The target was the selenium-dependent hydroxylase accessory protein YqeC from Synergistaceae.

Target sequence: MREIFSFLAEYIDKNRITLAAITGGGGKTSLLYGLGRELAASRRVLLTTTTKIFRPTPGECRDLFVGPAKHCLSFLEAMPPASLLTAASGEGGGKLLGYTPEETERLAGSGVAAVIAECDGSRGRPLKFYETWEPPMPQGCGCLFAVAGVGALGERADEERIFRADKFRTLHNIAEGAKVAAADYMSYLSHPEGPLKNAPRGAKKILLLNQWEICGEDSRTSLMEIIPALLKSYDAAACVSMRRNILYDYRER

Starting nanobody, numbered sequentially along the chain: QVQLQESGGGLVQPGGSLRLSCAASGFTFGLYFESWVRQAPGEGREWVSSINPERAPTYYADSVKGRFTIARDNVKNTLYLLMDSLKSDDTAVYYCAKIARSPRTGYYILYWGQGTQVTVSS

Here is the predicted structure of the unmutated complex.
Amino acid sequence: MREIFSFLAEYIDKNRITLAAITGGGGKTSLLYGLGRELAASRRVLLTTTTKIFRPTPGECRDLFVGPAKHCLSFLEAMPPASLLTAASGEGGGKLLGYTPEETERLAGSGVAAVIAECDGSRGRPLKFYETWEPPMPQGCGCLFAVAGVGALGERADEERIFRADKFRTLHNIAEGAKVAAADYMSYLSHPEGPLKNAPRGAKKILLLNQWEICGEDSRTSLMEIIPALLKSYDAAACVSMRRNILYDYRER
Amino acid sequence: QVQLQESGGGLVQPGGSLRLSCAASGFTFGLYFESWVRQAPGEGREWVSSINPERAPTYYADSVKGRFTIARDNVKNTLYLLMDSLKSDDTAVYYCAKIARSPRTGYYILYWGQGTQVTVSS
Repeated sequence: MREIFSFLAEYIDKNRITLAAITGGGGKTSLLYGLGRELAASRRVLLTTTTKIFRPTPGECRDLFVGPAKHCLSFLEAMPPASLLTAASGEGGGKLLGYTPEETERLAGSGVAAVIAECDGSRGRPLKFYETWEPPMPQGCGCLFAVAGVGALGERADEERIFRADKFRTLHNIAEGAKVAAADYMSYLSHPEGPLKNAPRGAKKILLLNQWEICGEDSRTSLMEIIPALLKSYDAAACVSMRRNILYDYRER
Repeated sequence: QVQLQESGGGLVQPGGSLRLSCAASGFTFGLYFESWVRQAPGEGREWVSSINPERAPTYYADSVKGRFTIARDNVKNTLYLLMDSLKSDDTAVYYCAKIARSPRTGYYILYWGQGTQVTVSS
């Protein structure tokens, strides 16, 4: 079995991506730090958010810069070539405050580091509803990773599994008390207001179905059946476990 | 508060040697990295060398490996760059940079010196 973070790092390198965005739910933070560490073995890597993110733990990322984007570039220039840095503009309410999409584009455009940005919140839920202001997406990103946790499949479509569950159920025509089906994943993942909302036209669009390790055979079969249709909207789809660092399946358009 | 002053630059012929010093004052917390960064006329900043006080490894850009040596004197709190076999391509303003971690916030703070000119000319 291939390791997912090594696979994605090779994808980033092969496609010469200097700015990647992450959106969705159910593993975005694990992707941010896991992919960041993998890339940082050979280059400077800057991890950030266009919204808010918790301070990294030492196991996630040891180095944290807080300050204006311009000063962040000076900081990166003083670091060795194989470095990993989490950066934010400030701190408030127990979280780091990110950079704007435009600031994030400038950081990546400097050529000093590869930039990976988490671009929305999900309160740790595998699925979510996107508000009108979400995601604050850097339009210069070359790759968008859309993450969805499969752990909601077969579970009630409620706030435990879905961030903003009432709005999600309304948008996708799911009755209160109903369980999430594979068809609901299809509706969500292909929806204009779903994980591809605000995606730049030129970006590679990679779907990551995370938490694959907790699926039974029937659930895996039903999710695999919707992937061909999803590849009309995504350039690739992968079934993964961020927790185990495993790529189970990978399909391209 | 924290002040960094480079010295030791000057005019030297190709093949010559220089020792740059960076004296620091005002530090109240531990250093994470110390670096030399140079900027040639009309060019961007180029990282040259770093030393990590916690782990003791030294790092060098490929363009200076084997010719330059980074070192520090912990008692004087002074960073050095020993430059041997100098080439015209080494002509630049050399800056020291120190990255420290605030014990109160955990944030890294970057300090830059004012720079010292090194000119390698025949």

All structures and binding outcomes were computational predictions, and none was measured in the lab.

## Candidate 1

The changes Y32->L, S50->I, R55->Y and I99->T were together predicted to be highly damaging relative to the starting nanobody, the first parent. In that parent, binder Y32 in CDR1 hydrogen-bonded to target D63, and binder I99 in CDR3 rested against target F75. Leucine cannot make that hydrogen bond and threonine offers less nonpolar surface, but the candidate could not be placed reliably on the target, and no single change could be blamed.

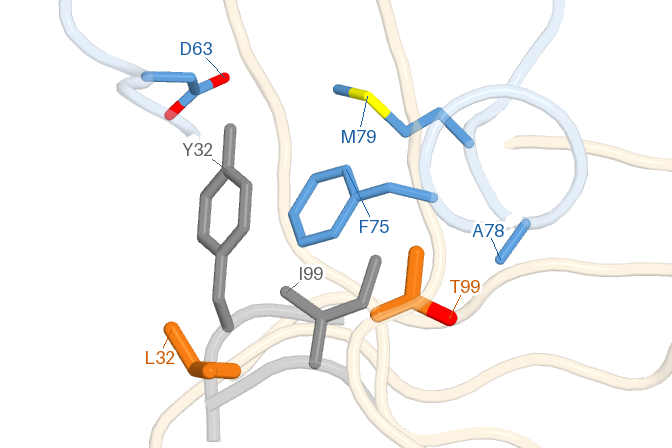
Y32->L and I99->T overlaid on the parent's pose, with old side chains in gray, new ones in orange, and target D63, F75, A78 and M79 in blue. Throughout, dashed lines are the polar contacts of just the one model drawn; some don't hold up in repeat predictions, and the text doesn't count them.

## Candidate 2

With I109->E alone, in CDR3, computed binding went down. Binder I109 had no consistent contact with the target and the new complex was uncertain, so the contacts did not explain the loss.

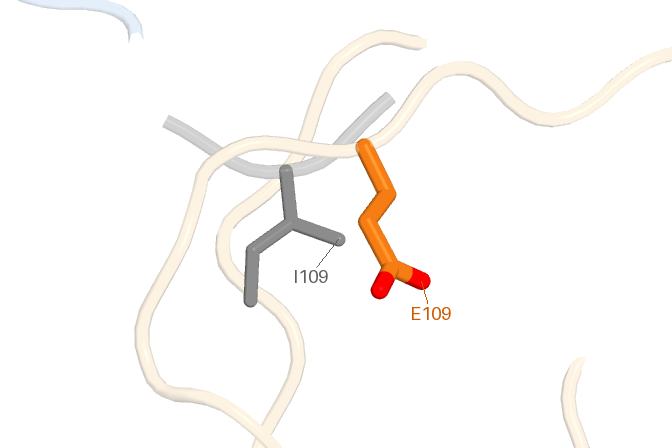
I109->E, with no target residue near enough to be drawn.

## Candidate 3

Combining Y32->D, R101->S, Y108->F and L110->V was expected to reduce affinity sharply. The parent's Y108 lay against target L64 and F75, and its L110 against target S74 and F75. No dependable pose emerged for the candidate. An aspartate beside target D63 may have been repelled, and the shorter valine may have covered less of the target helix, though neither effect was isolated.

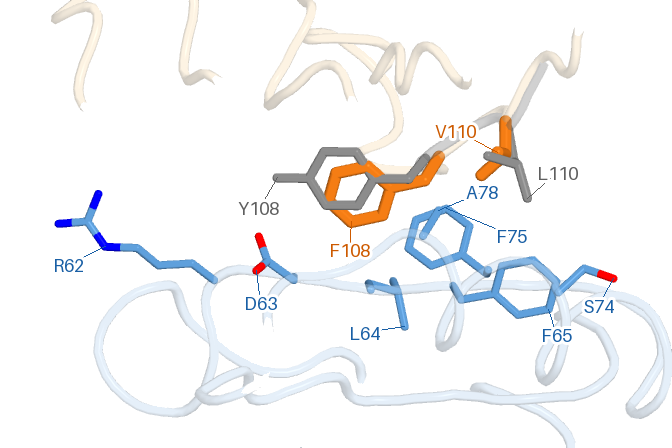
Y108->F and L110->V overlaid on the parent's pose, near target D63, L64, S74 and F75.

## Candidate 4

The single change I99->M was predicted to be strongly deleterious. Binder I99 had contacted target F75, whereas the methionine version had no well-defined placement. Both side chains are hydrophobic, so the compact, branched shape of isoleucine probably mattered here.

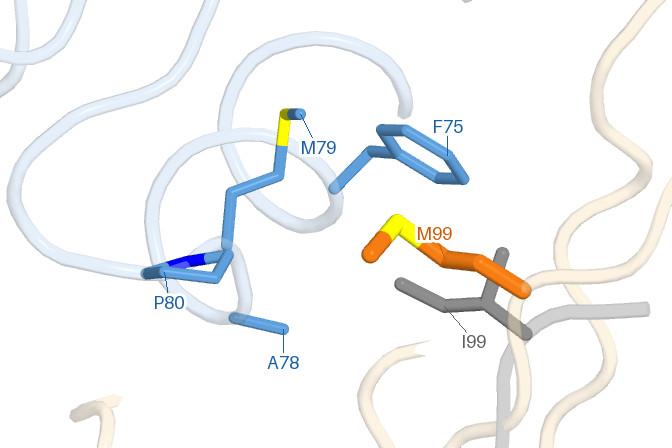
I99->M beside target F75, A78, M79 and P80.

## Candidate 5

F33->D, in CDR1, sent computed binding down steeply. The binder's phenyl ring had rested on target P80, and without it the complex could not be modelled with confidence. Aromatic rings pair well with proline, while a small charged group is costly to bury there, which plausibly accounted for the loss.

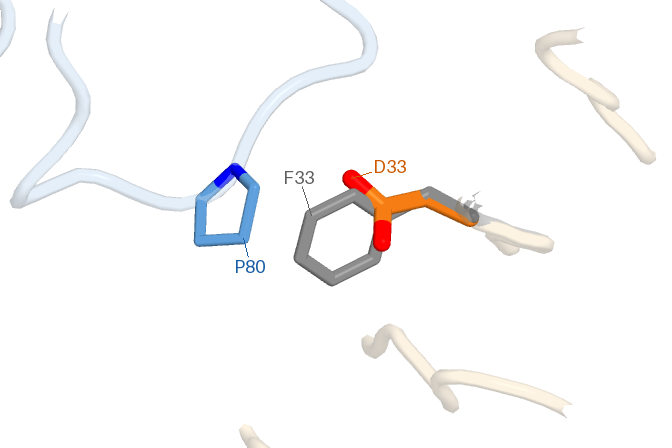
F33->D overlaid on the parent's pose, next to target P80.

## Candidate 6

A candidate carrying F33->Y, S50->V, T105->I and Y108->I was far inferior by the score. In the parent, F33 met target P80 and Y108 met target L64 and F75, while binder S50 and T105 only grazed the surface. The candidate's position was unresolved, leaving it unclear which replacement did the harm.

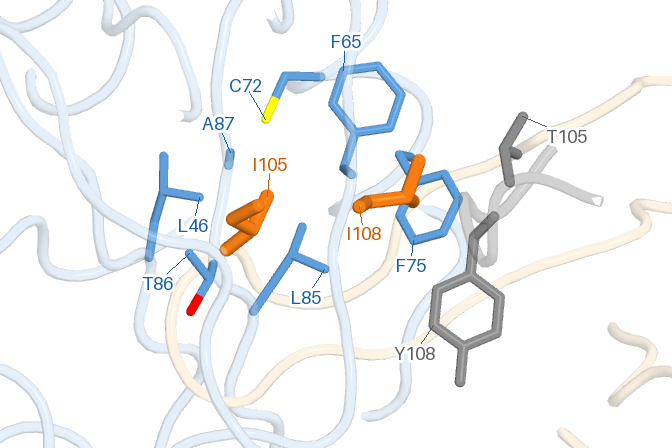
Y108->I and T105->I overlaid on the parent's pose, with target residues including F65, C72, F75 and L85.

## Candidate 7

Y108->L on its own was expected to enhance affinity greatly. The leucine kept the tyrosine's contacts with target L64 and F75, added one with target D63, and formed a backbone-to-backbone hydrogen bond with L64. Binder R101 also gained a salt bridge to target D63. It came close to the like-charged target R62, while binder R55 was no longer near that residue.

A smaller hydrophobic side chain may have let CDR3 settle against the target strand. Isoleucine had appeared here only alongside other changes, so the two could not be compared directly. This candidate became the parent.

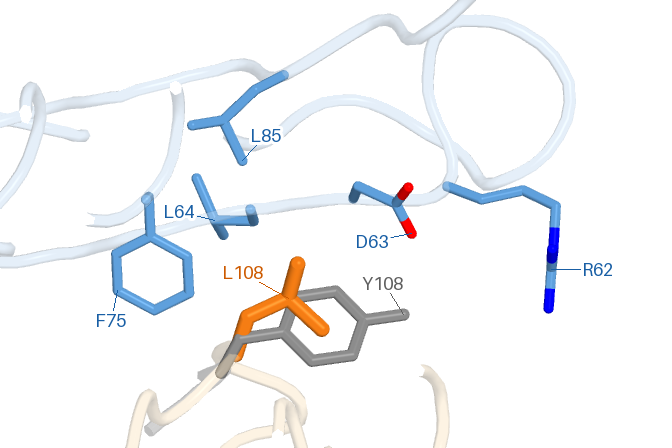
Y108->L among target R62, D63, L64, F75 and L85.

## Candidate 8

Together, F33->G, R101->E, Y107->R and L110->I were predicted to be severely damaging to the new parent. Its Y107 had lain against target R55, L64 and V66 and hydrogen-bonded to target E91. The candidate had no trustworthy pose, but several causes were plausible: glycine removed the ring on target P80, glutamate reversed the charge facing target D63, and arginine put a positive charge near target R55.

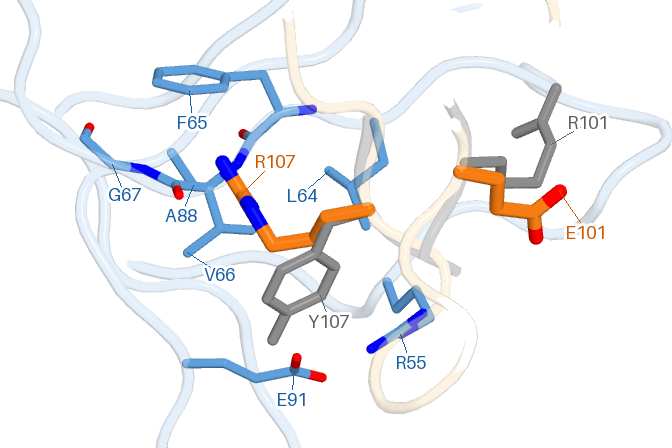
Y107->R and R101->E overlaid on the parent's pose, with target R55, L64, V66 and E91.

## Candidate 9

After Y59->L in CDR2, computed binding went down markedly. Binder Y59 had leaned on target P80, but the leucine made no lasting contact and the nanobody shifted on the target. This suggested that a second aromatic ring at P80 helped hold the binding orientation.

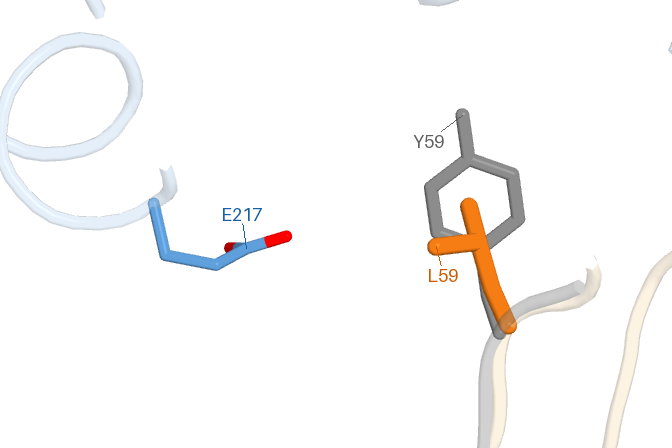
Y59->L with the parent overlaid on the new pose, near target E217.

## Candidate 10

The set S35->I, S50->I, Y59->L and L110->W was far inferior to the parent by the score. It removed the hydroxyl of binder S35, a residue that had hydrogen-bonded to the backbone of target A78, and put a bulky ring where leucine had fitted against target S74 and F75. No reliable complex was obtained. Y59->L had been harmful alone, so the cost of the other changes remained unknown.

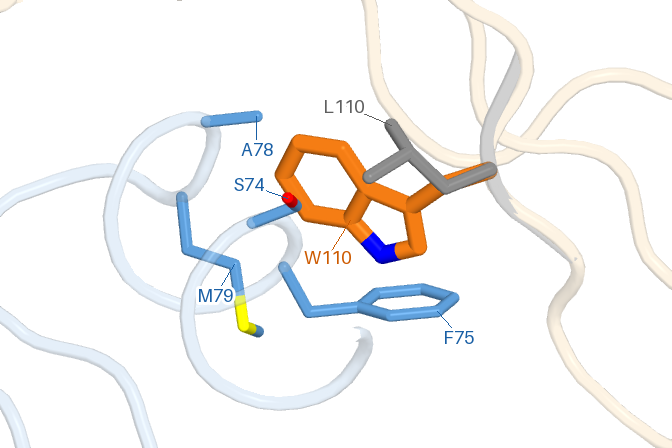
L110->W overlaid on the parent's pose, beside target S74, F75, A78 and M79.

## Candidate 11

Y32->R, N52->R, A56->G and L108->N were jointly expected to reduce affinity by a wide margin. The nanobody moved, none of the new residues held a stable contact, and binder R45 lost its salt bridge to target E77. Gone too were the hydrogen bonds from position 32 to target R62 and D63 and the contacts of position 108 with target D63, L64 and F75. A polar asparagine at that largely hydrophobic spot was one likely contributor.

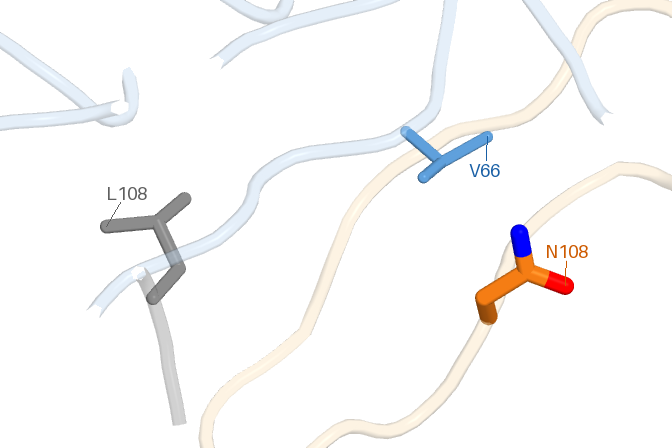
L108->N with the parent overlaid on the new pose, near target V66.

## Candidate 12

The combination of Y32->R, R101->K, I109->L and L110->V was predicted to be deleterious. Binder R32 formed a salt bridge with target D63, though close to the positive target R62. Binder K101 kept the hydrogen bond to the R62 backbone but lacked arginine's bridge to D63, and V110 reached target F75 but no longer S74. Elsewhere, binder I99 gained a contact with target M79, while binder R45 lost its bridge to target E77 and Y107 left target R55. The losses apparently outweighed the gains.

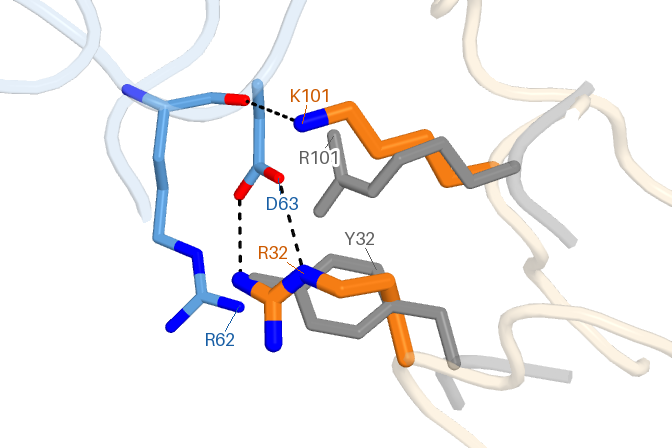
Y32->R and R101->K facing target R62 and D63.

## Candidate 13

S50->L, in CDR2, brought computed binding far below the parent's. The small serine had sat directly against target P80, and the leucine version could not be positioned with any certainty. Crowding was a reasonable inference, consistent with the poor results of the combinations containing isoleucine or valine here.

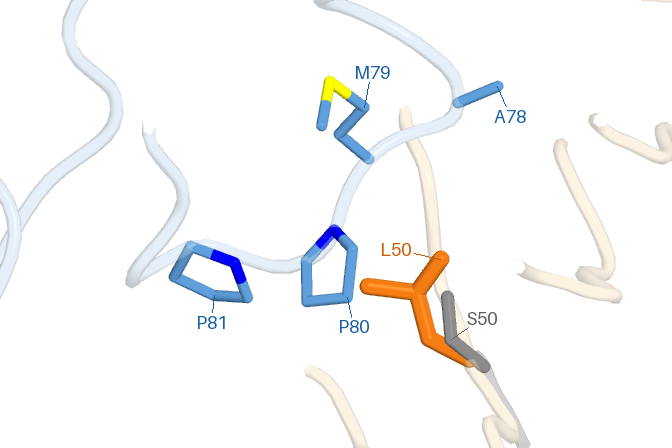
S50->L overlaid on the parent's pose, next to target A78, M79, P80 and P81.

## Candidate 14

Y32->R, F33->Y, T58->L and I109->E were together predicted to be advantageous. Binder R32 exchanged the tyrosine's hydrogen bonds for a salt bridge with target D63, despite the nearby target R62, and this time binder R101 and L110 were retained. Binder Y33 kept the contact with target P80 and extended to M79, which framework W47 now also touched. Binder L58 made no regular contact, and E109, like the isoleucine before it, only brushed target F75.

The added bridge and wider coverage of M79 may have explained the gain, but no change was isolated. Context evidently mattered, since Y32->R and F33->Y had appeared in inferior combinations and I109->E alone had harmed the starting design. All four changes were carried forward into the new parent.

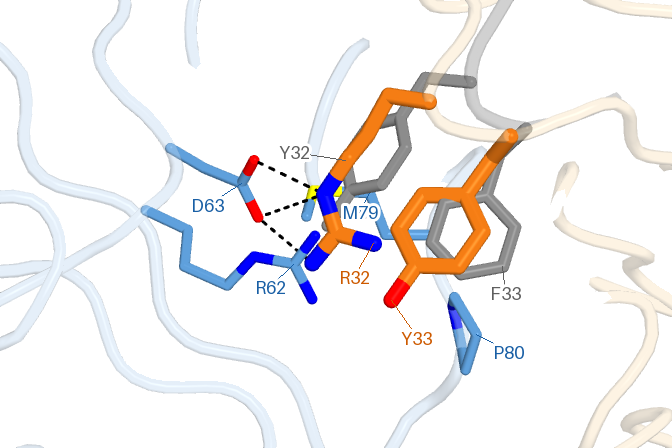
Y32->R and F33->Y with target R62, D63, M79 and P80.

## Candidate 15

The CDR3 change S102->N was predicted to be neutral. Neither serine nor asparagine engaged the target consistently, which fitted the lack of effect. The parent was kept unchanged.

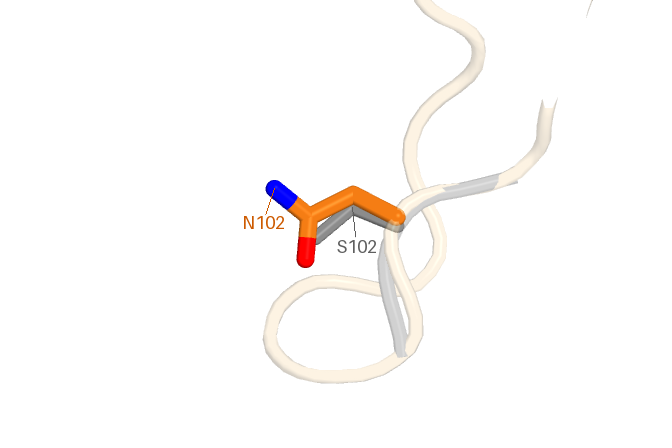
S102->N, with no target residue within drawing range.

## Candidate 16

With G30->I, L31->T, E34->M and E109->D, computed binding went down heavily. The three CDR1 residues had made no persistent target contact, and binder E109 had only skimmed target F75. The candidate's pose was uncertain and the contacts offered no explanation, although altered loop shape was a possibility.

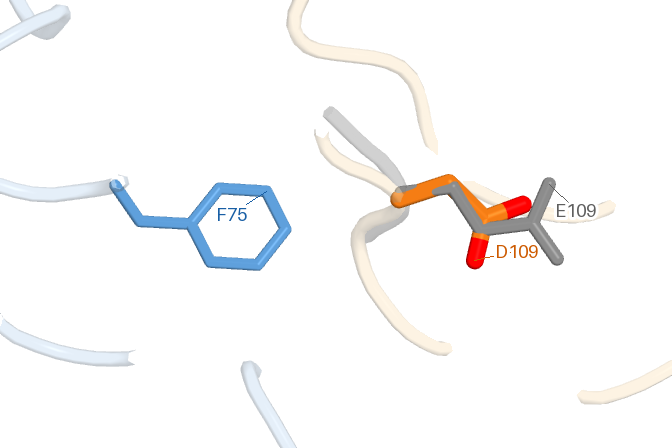
E109->D near target F75.

## Final design and target preferences

Candidate 14 was the best design overall, far superior to the start by the score. It carried Y32->R, F33->Y, T58->L, Y108->L and I109->E.

Final sequence: QVQLQESGGGLVQPGGSLRLSCAASGFTFGLRYESWVRQAPGEGREWVSSINPERAPLYYADSVKGRFTIARDNVKNTLYLLMDSLKSDDTAVYYCAKIARSPRTGYLELYWGQGTQVTVSS

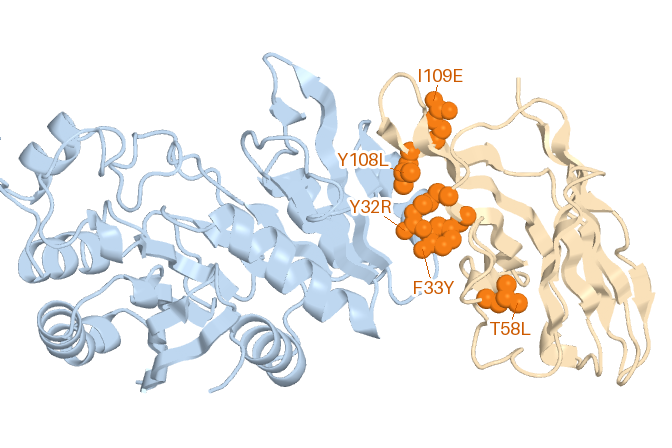
The whole final complex, with the target in pale blue, the binder in pale orange, and side chains that differ from the start as orange spheres.

The predictions favored closely fitted aliphatic side chains around target F75, supplied by binder I99, L108 and L110. Leucine at 108, with its backbone bond to target L64, was the clearest single gain. Around target M79 and P80 they favored aromatic rings at binder 33, 47 and 59 and a small residue at 50, while binder S35, V37 and W112 met target A78. The preferred design paired arginines at 32 and 101 with target D63, and kept Y107 against target R55, L64 and V66 with a hydrogen bond to E91.

The predictions disfavored aspartate at binder 33, added bulk at 50, leucine in place of the ring at 59, and methionine at 99. Evidence against acidic residues facing target D63, or a polar residue at binder 108, came only from combined changes. Positions with little target contact were not automatically safe to change, as binder 109 showed.